Client: The target is an aspartate/glutamate racemase family protein from Chelonobacter oris, and the sequence shown may be one domain of it. The binder is an antibody Fv, with residues numbered sequentially along each chain.

Target sequence: MKTIGVIGGMSPESTALYYSKINRGVNLYLGKNHSADLLLHSVDFETIVELQKNGEWVQAGQLLAQSAVMLEKMGADGLLLAA

Starting VH and VL sequences: VH: QVQLQESGPGLVKPSETLSLTCTVSGGSISISFLHWGWIRQPPGKGLEWIGSIDHDGSTKYNPSLKSRVTISVDTSKNQFSLKMNSMTAADTAVYYCARELTSINLETGEIIILLAEYWGQGTLVTVSS VL: QSALTQPPSVSGAPGQRVAISCTGSSANVGGRKGVHWYQQLPRTAPKLLIYGNKHRPSGVPDRFSGSQSGTSASLVITGLQPEDEADYFCQSRDPSLGALVFGTGTKVTVL

Predicted structure:
């Protein structure tokens, strides 16, 4: 099983739902006590909210891109955006 | 760090199909939040966005070209490709591949393509018999 | 389909100031997703020069600056240098495309 990278925190509540659904899906597929091999970068939600509120869309996108690069370097084989 | 390189024929006959490939190095196409795009420039002219694709194969196309354009991705080769049917002399241009920076609209969940962050060197495609 | 409008050319002597306008609509330039600028040196690919109206990527000299107001944006080059001779393109998001719309381009000539 490959390592799943997740960019989350937008919102924390929705990310918790994604986490549960990912692990449930892996367990249904593989059985027993299998769960996802998962790396999560949960960004600070207010940081993204304030950037968008202030029209700094590129800066918000850059923070998410930085998160994706970090997860790749840590060994993620695929990426999900939990928003 | 991320580098993009276009490959494909420099000459295409009228009415035939252009096929170009962009090879990505210094980063993985499969783990990118980002989009991957094709942009062209007729000699001495401006820039025209053709279309974009994400790692899952979801596409967006310029409406003026949509009927004859297909963009595809091959994550196993870290490549994405452009096919453009029914080429004419008006399609003679330098073709660039690019990595596109995106963001997400928190209210709608929409992925928003913002700018072309990194560009390939470009490849000239001439349409001539 | 409609490109953003730029003057075809501007010129200045070394050390002078030049400004390039970029005019669009309330939906694109005025739509608050930012106006970006690219420099295209002769026979090379475009390179991102300014993003989000006014921000410079690392490595871009501070003699390049940008601004946006209403449906118009501006790129200013101060202390003009011979190596600044290039084509400059503005770009915004077009909501009808859901993607990029480019300006018509401006050739900067250094006299």

Structures and outcomes alike are computed here, so every change in binding is a forecast, not a laboratory result.

Client: The first step makes three substitutions. In CDR-H3 of VH, Ile104→Leu replaces a residue whose backbone hydrogen-bonds to target Gln52 and whose side chain rests on target Leu81, and Leu115→Tyr replaces one that touches target Val58. In CDR-L1 of VL, Lys33→Leu changes a contact with target Trp57. How does the set fare?

Consultant: Predicted binding is weaker, so the starting design stays the current lead. Leu104 keeps both of its predecessor's contacts, and Leu33 stays against Trp57. Tyr115 gives up Val58 for a hydrogen bond to target Gln62. Elsewhere, VL Arg32 loses its backbone hydrogen bond to Trp57 and VH Leu114 leaves that same tryptophan. Several new hydrogen bonds from VH serines apparently don't make up for the looser hold on Trp57.

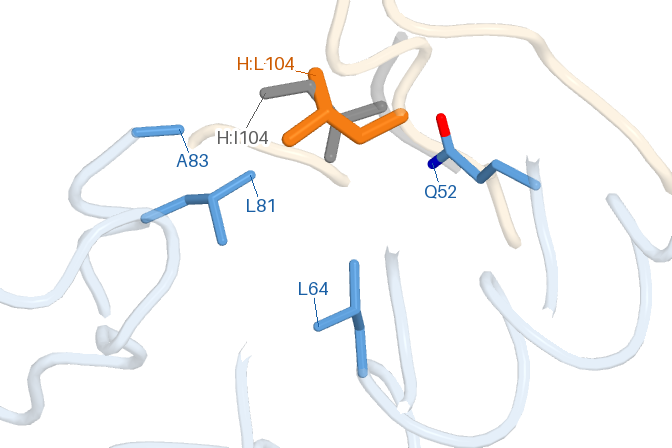
VH Ile104→Leu in orange over the old side chain in gray, with target residues Gln52, Leu64, Leu81 and Ala83 in blue. Throughout, dashed lines are the polar contacts of just the one model drawn; a bond that most other predictions lack is treated as absent in the text.

Client: Next come four VH substitutions. In CDR-H1, Ser28→Met replaces a backbone hydrogen bond to target Glu72, and Ile31→Tyr a residue resting on Glu72, Asp77 and Leu79. In CDR-H3, Ser103→Phe alters a light contact near Gln52, Trp57, Ala60 and Gly61, while Leu106→Ile alters the side chain set among Met10, Phe45, Ile48, Val49 and Gln52. What happens?

Consultant: The variant ranks lower in the predictions, and the current lead is unchanged. The model finds no reliable placement for it, so there are no new contacts to compare. Phe103 is much bulkier than serine and may crowd its surroundings, but with four substitutions together the blame can't be assigned.

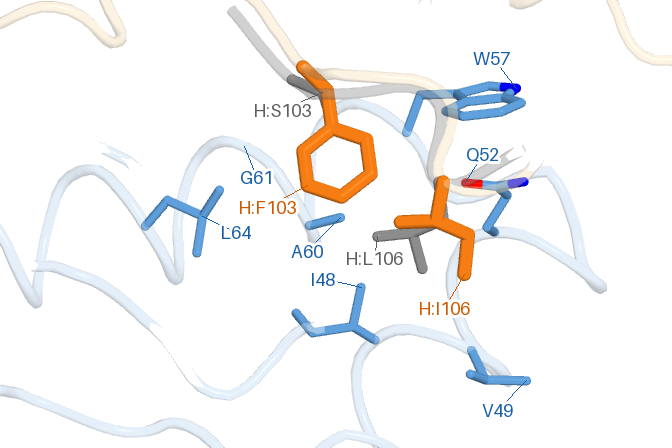
VH Leu106→Ile and Ser103→Phe, with target residues Ile48, Val49, Gln52, Trp57, Ala60, Gly61 and Leu64.

Client: Now a single substitution in CDR-L2 of VL: Gly52→Met. The glycine only grazes target Val58. Does a larger hydrophobic side chain help there?

Consultant: The predicted effect is strongly negative, and the current lead stands. No dependable arrangement of the complex emerges with Met52. Because nothing else changes, the loss belongs to this residue. Glycine has no side chain, so the likely problem is a lack of room for methionine's.

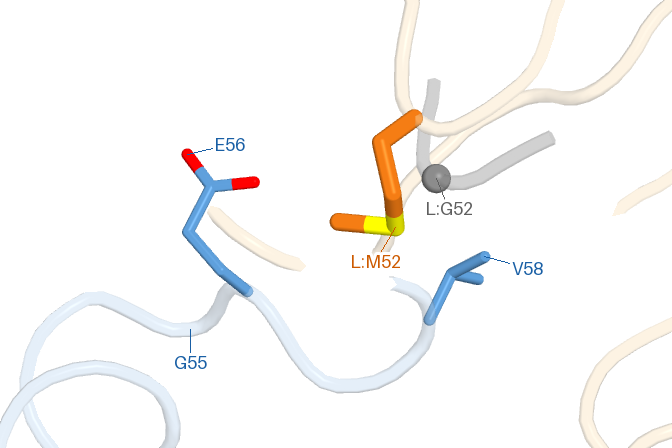
VL Gly52→Met, with target residues Gly55, Glu56 and Val58.

Client: This step has four VH substitutions. Ser30→Asn is in CDR-H1, where the serine has no steady contact. The others are in CDR-H3: Leu101→Gln, at a residue resting on target Val58, Gly61 and Gln62; Leu106→Tyr, at the side chain among Met10, Phe45, Ile48, Val49 and Gln52; and Ile112→Phe, at a contact with Trp57. Where does it rank?

Consultant: Far below the current lead, which is kept: the predicted loss is large. The model can't place this variant with any certainty. Gln101 puts a polar side chain where a greasy one sat, and Tyr106 is larger than leucine and carries a hydroxyl. Either could hurt, though the step doesn't separate them.

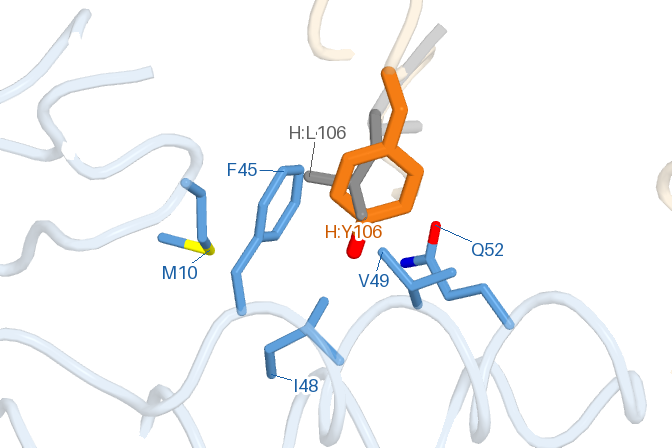
VH Leu106→Tyr, with target residues Met10, Phe45, Ile48, Val49 and Gln52.

Client: Three more VH substitutions follow. Ile31→Pro in CDR-H1 sits against target Glu72, Asp77 and Leu79. In CDR-H3, Ile104→Arg is at the residue that meets Leu81 and bonds to Gln52 through its backbone, and Ile112→Leu is at the contact with Trp57. Is a charge at 104 acceptable?

Consultant: Predicted affinity falls steeply for the set, which is dropped. Again, no trustworthy interface is available to read. Arg104 would bring a positive charge to the hydrophobic Leu81, a plausible cause of trouble, but the other two substitutions may contribute.

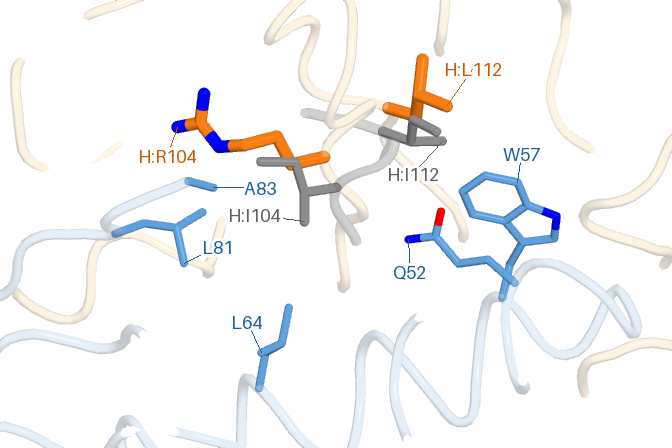
VH Ile104→Arg and Ile112→Leu laid onto the earlier design's pose, with target residues Gln52, Trp57, Leu64, Leu81 and Ala83.

Client: This step joins two VH substitutions in CDR-H3 with one in CDR-L2 of VL. Ser103→His changes the light contact near Gln52, Trp57, Ala60 and Gly61; Leu115→Tyr changes the residue on Val58; VL Gly52→Thr changes the glycine that grazes Val58. And the outcome?

Consultant: A large predicted loss, leaving the current lead in place. The complex isn't resolved well enough to list new contacts. All three new side chains are bigger than the ones they replace, so crowding is a reasonable guess, with no way to say which matters most.

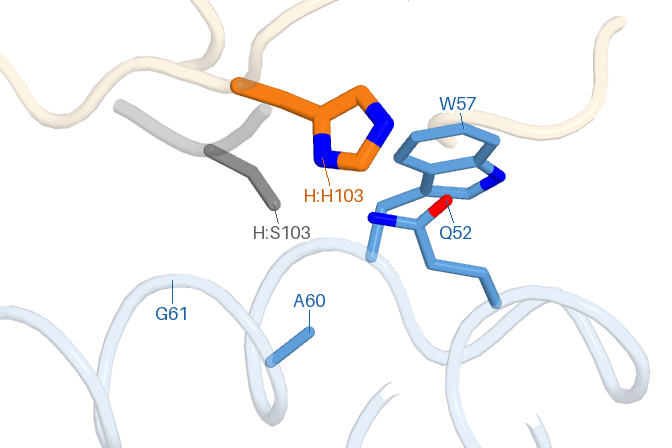
VH Ser103→His laid onto the earlier design's pose, with target residues Gln52, Trp57, Ala60 and Gly61.

Client: One substitution now, in CDR-H3 of VH: Leu106→Arg. The leucine touches target Met10, Phe45, Ile48, Val49 and Gln52, and its backbone hydrogen-bonds to Gln52. Can arginine take over?

Consultant: Predicted binding is much weaker, and leucine remains in the current lead. The model offers no convincing pose with Arg106. Here the effect is isolated: a long, charged side chain is a poor match for a mostly hydrophobic set of neighbors.

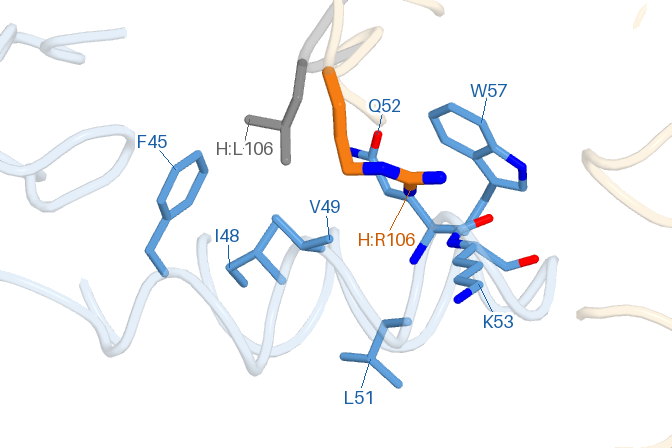
VH Leu106→Arg laid onto the earlier design's pose, with target residues Phe45, Ile48, Val49, Leu51, Gln52, Lys53 and Trp57.

Client: Another single VH substitution in CDR-H3: Ser103→Lys, at the serine lightly touching Gln52, Trp57, Ala60 and Gly61. What does a long, positive side chain do?

Consultant: It brings a predicted loss, plain but not among the largest, and the current lead keeps Ser103. Its contacts can't be read with confidence. Lysine's length and charge probably suit this spot less well than a small, neutral serine.

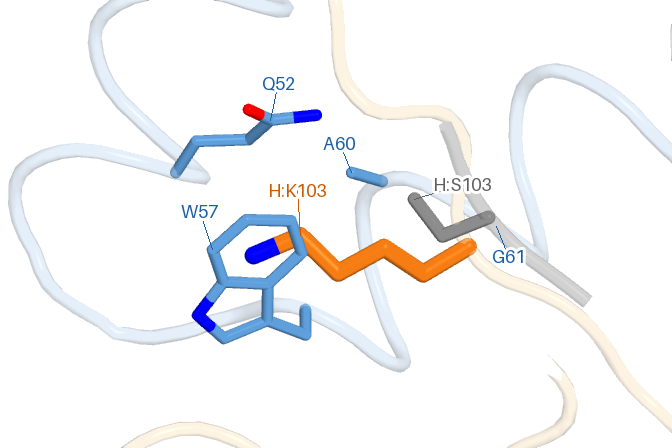
VH Ser103→Lys laid onto the earlier design's pose, with target residues Gln52, Trp57, Ala60 and Gly61.

Client: The next substitution is in the VL framework: Tyr51→Thr. The tyrosine rests on target Val58 and Gln62. Does the interface miss it?

Consultant: No, the predicted effect is positive, and Thr51 enters the current lead. Threonine keeps the Val58 contact and gives up Gln62, while VH Ser28 now also rests on Glu72. The gain belongs to this one substitution. The contacts alone hardly explain it; the smaller side chain may relieve some crowding.

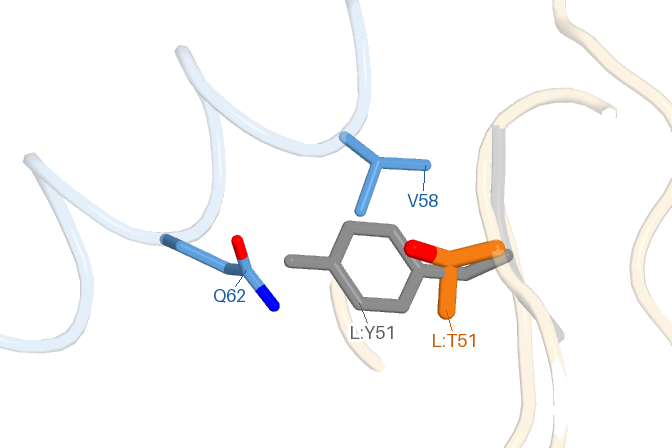
VL Tyr51→Thr, with target residues Val58 and Gln62.

Client: Building on Thr51, this step takes VH Leu115→Ile in CDR-H3, at the contact with Val58, together with two VL substitutions: Lys33→Tyr in CDR-L1, against Trp57, and Lys54→Asp in CDR-L2, where the lysine just reaches Glu56. Which way does it go?

Consultant: Neither way: predicted binding is essentially level, so the current lead is retained. Ile115 still meets Val58 and Tyr33 still meets Trp57, while Asp54 has no steady contact. VL His55 swaps its hydrogen bond from Glu56 to Gln59, and VH Ile112 leaves Trp57. Similar hydrophobic contacts at 115 and 33 fit an even result.

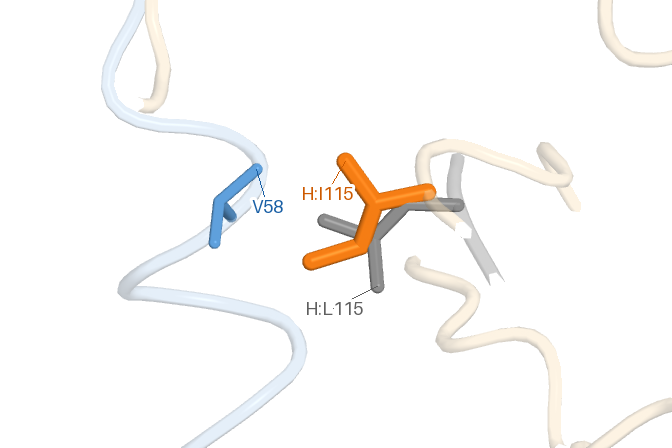
VH Leu115→Ile, with target residue Val58.

Client: Three CDR-H3 substitutions in VH come next. Ile104→Phe is at the residue on Leu81 with the backbone hydrogen bond to Gln52; Asn105→Asp is at a contact with Trp57; Leu114→Ile touches both Trp57 and Val58. How does the trio rank?

Consultant: Much higher: a large predicted gain, and all three join the current lead. Phe104 keeps its backbone bond and Leu81, and adds target Ala83. Asp105 and Ile114 both stay on Trp57, though Ile114 lets go of Val58. VH Ile31 picks up Asp77 and Gly78, while Ser28 loses its contacts with Glu72. The larger hydrophobic surface of Phe104 is a likely contributor, but the trio shares the credit.

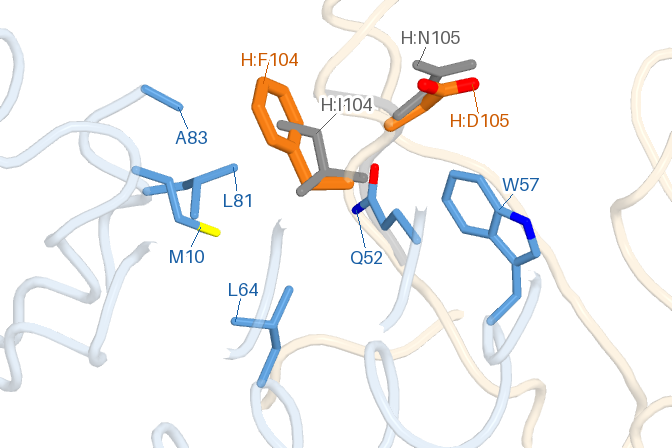
VH Ile104→Phe and Asn105→Asp, with target residues Met10, Gln52, Trp57, Leu64, Leu81 and Ala83.

Client: From that lead, four substitutions. Three are in CDR-H3 of VH: Leu101→Gly, at the contact with Val58, Gly61 and Gln62; Thr102→Val, beside Gly61; and Phe104→Ile, at the contact with Leu81 and Ala83. The fourth, Val29→Ile in CDR-L1 of VL, is at a residue with no steady contact. Does the lead hold?

Consultant: It does, as predicted affinity drops sharply for the variant. Its pose is too uncertain to give contacts. Gly101 removes a whole hydrophobic side chain and Ile104 is smaller than phenylalanine, so lost hydrophobic surface is the likeliest reason, shared in unknown proportion.

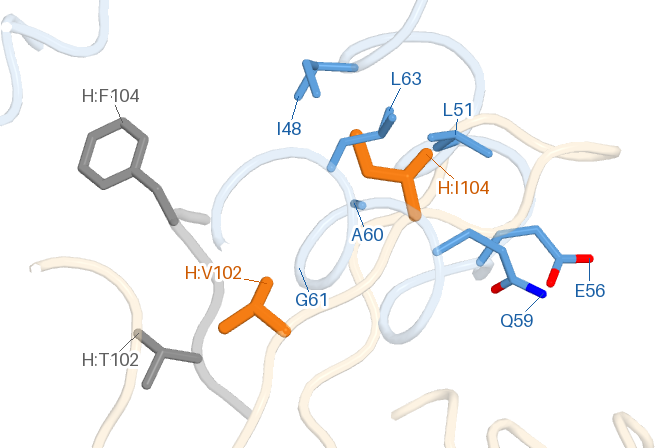
VH Phe104→Ile and Thr102→Val laid onto the earlier design's pose, with target residues Ile48, Leu51, Glu56, Gln59, Ala60, Gly61 and Leu63.

Client: Now two VH substitutions in CDR-H3, Phe104→Asn, facing Leu81 and Ala83, and Leu106→Ile, among Met10, Phe45, Ile48, Val49 and Gln52. VL adds Arg32→Gly in CDR-L1, whose backbone bonds to Trp57, and Gly52→Phe in CDR-L2, near Val58. What is the verdict?

Consultant: A severe predicted loss, so none of the four is adopted. The model gives no firm interface. Asn104 swaps an aromatic side chain for a polar one beside hydrophobic residues, and Phe52 is far larger than glycine; both are suspects, neither proven.

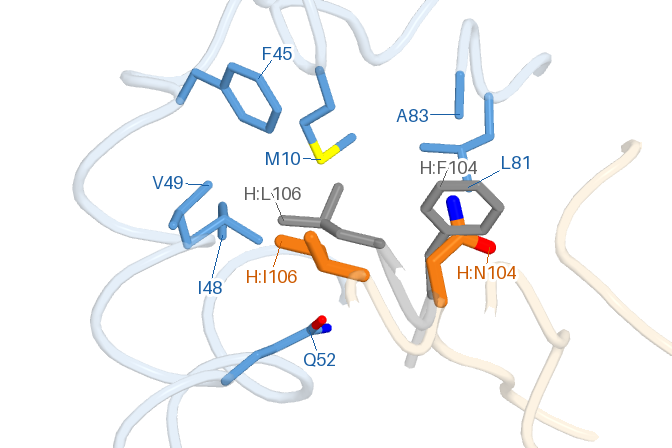
VH Leu106→Ile and Phe104→Asn, with target residues Met10, Phe45, Ile48, Val49, Gln52, Leu81 and Ala83.

Client: Three CDR-H3 substitutions in VH: Ser103→Gly, at the light contact near Trp57 and Gly61; Leu106→Ile, among the same five residues as before; and Ile114→Val, on Trp57. All are modest in size. Is the effect modest too?

Consultant: No, the variant ranks far lower in the predictions, and the current lead carries on. This time the contacts are readable. Ile106 keeps every contact leucine had and Val114 stays on Trp57, but Gly103 has no steady contact. The whole pose shifts: VH Ile31 loses Glu72, Asp77 and Gly78, while VL Arg32 moves onto Gln52 and Lys53. The drop goes with that shift, though the contacts don't show which substitution causes it.

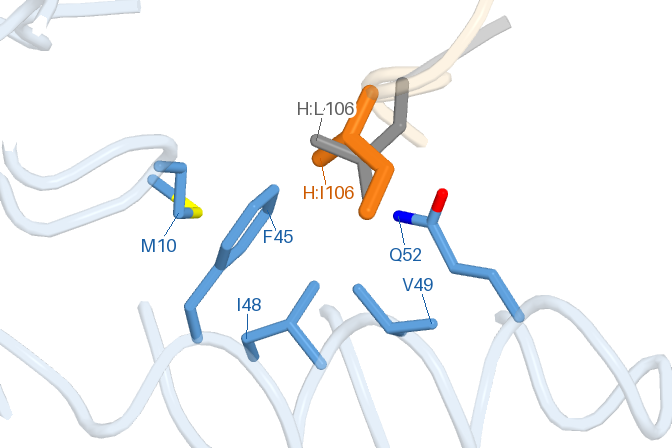
VH Leu106→Ile, with target residues Met10, Phe45, Ile48, Val49 and Gln52.

Client: This step pairs two substitutions in each chain. In VH, Leu34→Phe in CDR-H1 is close to Ala65, and Thr102→Val in CDR-H3 is beside Gly61. In VL, Lys33→Tyr in CDR-L1 is against Trp57, and Arg93→Tyr in CDR-L3 has no steady contact. What do they do together?

Consultant: Predicted binding is stronger, and all four enter the current lead. Phe34 makes a firmer contact with Ala65, and Tyr33 stays on Trp57. Val102 still has only a slight contact, and Tyr93 none. VH Ser103 now rests on Trp57 and Ile114 regains Val58, though Ile111 and Ile112 lose contacts. Added aromatic surface at 34 may help, but the gain belongs to the group.

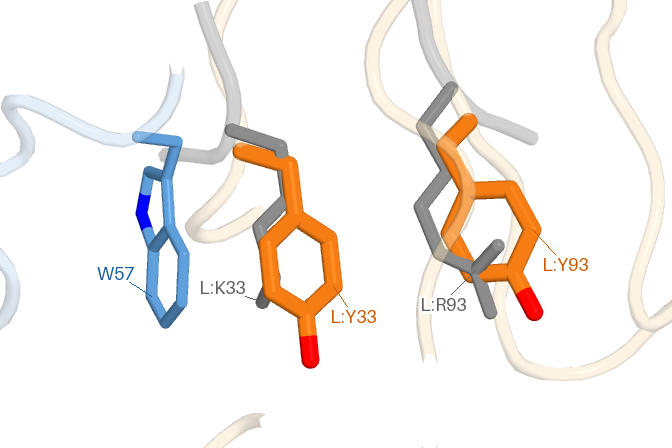
VL Lys33→Tyr and Arg93→Tyr, with target residue Trp57.

Client: Against that lead, three CDR-H3 substitutions in VH: Ser103→Asn, at the contact with Trp57; Ile111→Leu, which lightly meets Leu81; and Ile114→Leu, on Trp57 and Val58. Does asparagine's extra reach pay off?

Consultant: Not in the predictions, where the set ranks lower and is set aside. Asn103 does gain contacts, with Ala60 and Gly61 as well as a side-chain hydrogen bond to the backbone of Trp57. Leu114 holds both of its partners, but Leu111 has no steady contact. VH His55 no longer rests on Leu79, nor Leu106 on Met10. Those distant losses may outweigh the local gains.

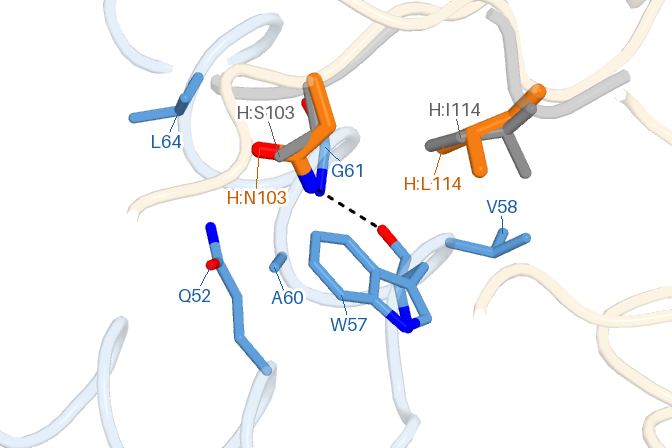
VH Ser103→Asn and Ile114→Leu, with target residues Gln52, Trp57, Val58, Ala60, Gly61 and Leu64.

Client: Which design is the overall best, then?

Consultant: The one carrying VH Phe34, Val102, Phe104, Asp105 and Ile114 with VL Tyr33, Thr51 and Tyr93. It ranks far higher than the starting design in predicted binding.

Final VH and VL sequences: VH: QVQLQESGPGLVKPSETLSLTCTVSGGSISISFFHWGWIRQPPGKGLEWIGSIDHDGSTKYNPSLKSRVTISVDTSKNQFSLKMNSMTAADTAVYYCARELVSFDLETGEIIIILAEYWGQGTLVTVSS VL: QSALTQPPSVSGAPGQRVAISCTGSSANVGGRYGVHWYQQLPRTAPKLLITGNKHRPSGVPDRFSGSQSGTSASLVITGLQPEDEADYFCQSYDPSLGALVFGTGTKVTVL

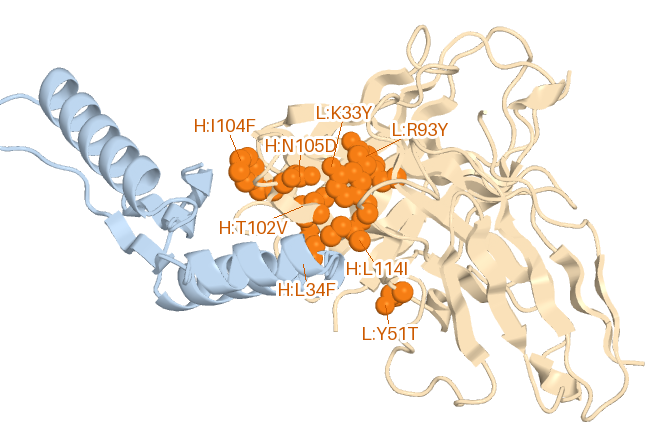
The whole final complex, with the target in pale blue, the binder in pale orange and the side chains that differ from the start as orange spheres.

Client: What does this target want from a binder?

Consultant: Above all, the predictions favor a hydrophobic CDR-H3. Leu106 of VH is its anchor, among target Met10, Phe45, Ile48, Val49 and Gln52. Arginine alone is heavily penalized there, and tyrosine and isoleucine appear only in losing sets, even when isoleucine keeps the contacts. At VH 104, facing Leu81 and Ala83, a large hydrophobic side chain is favored: phenylalanine arrives with the biggest gain, while arginine and asparagine come with large losses. Leu101 looks worth keeping near Val58 and Gly61, since glutamine and glycine both fall in losing groups.

Around Trp57, the lead uses VH Ile114 and Asp105 with VL Tyr33, though none of these is tested alone. VH Ser103 is best left as it is: lysine loses by itself, and phenylalanine, histidine, glycine and asparagine all lose in company. In CDR-H1, Ile31 and Phe33 supply hydrophobic contacts, and Phe34 joins them as part of a gaining set.

On the VL side, small is safer near Val58. Gly52 tolerates no tested replacement, with methionine the clear single case, and Thr51 improves on tyrosine by itself. The things to avoid are charge or polarity against the hydrophobic patches, bulk at VL 52, and judging a substitution by its number of contacts alone.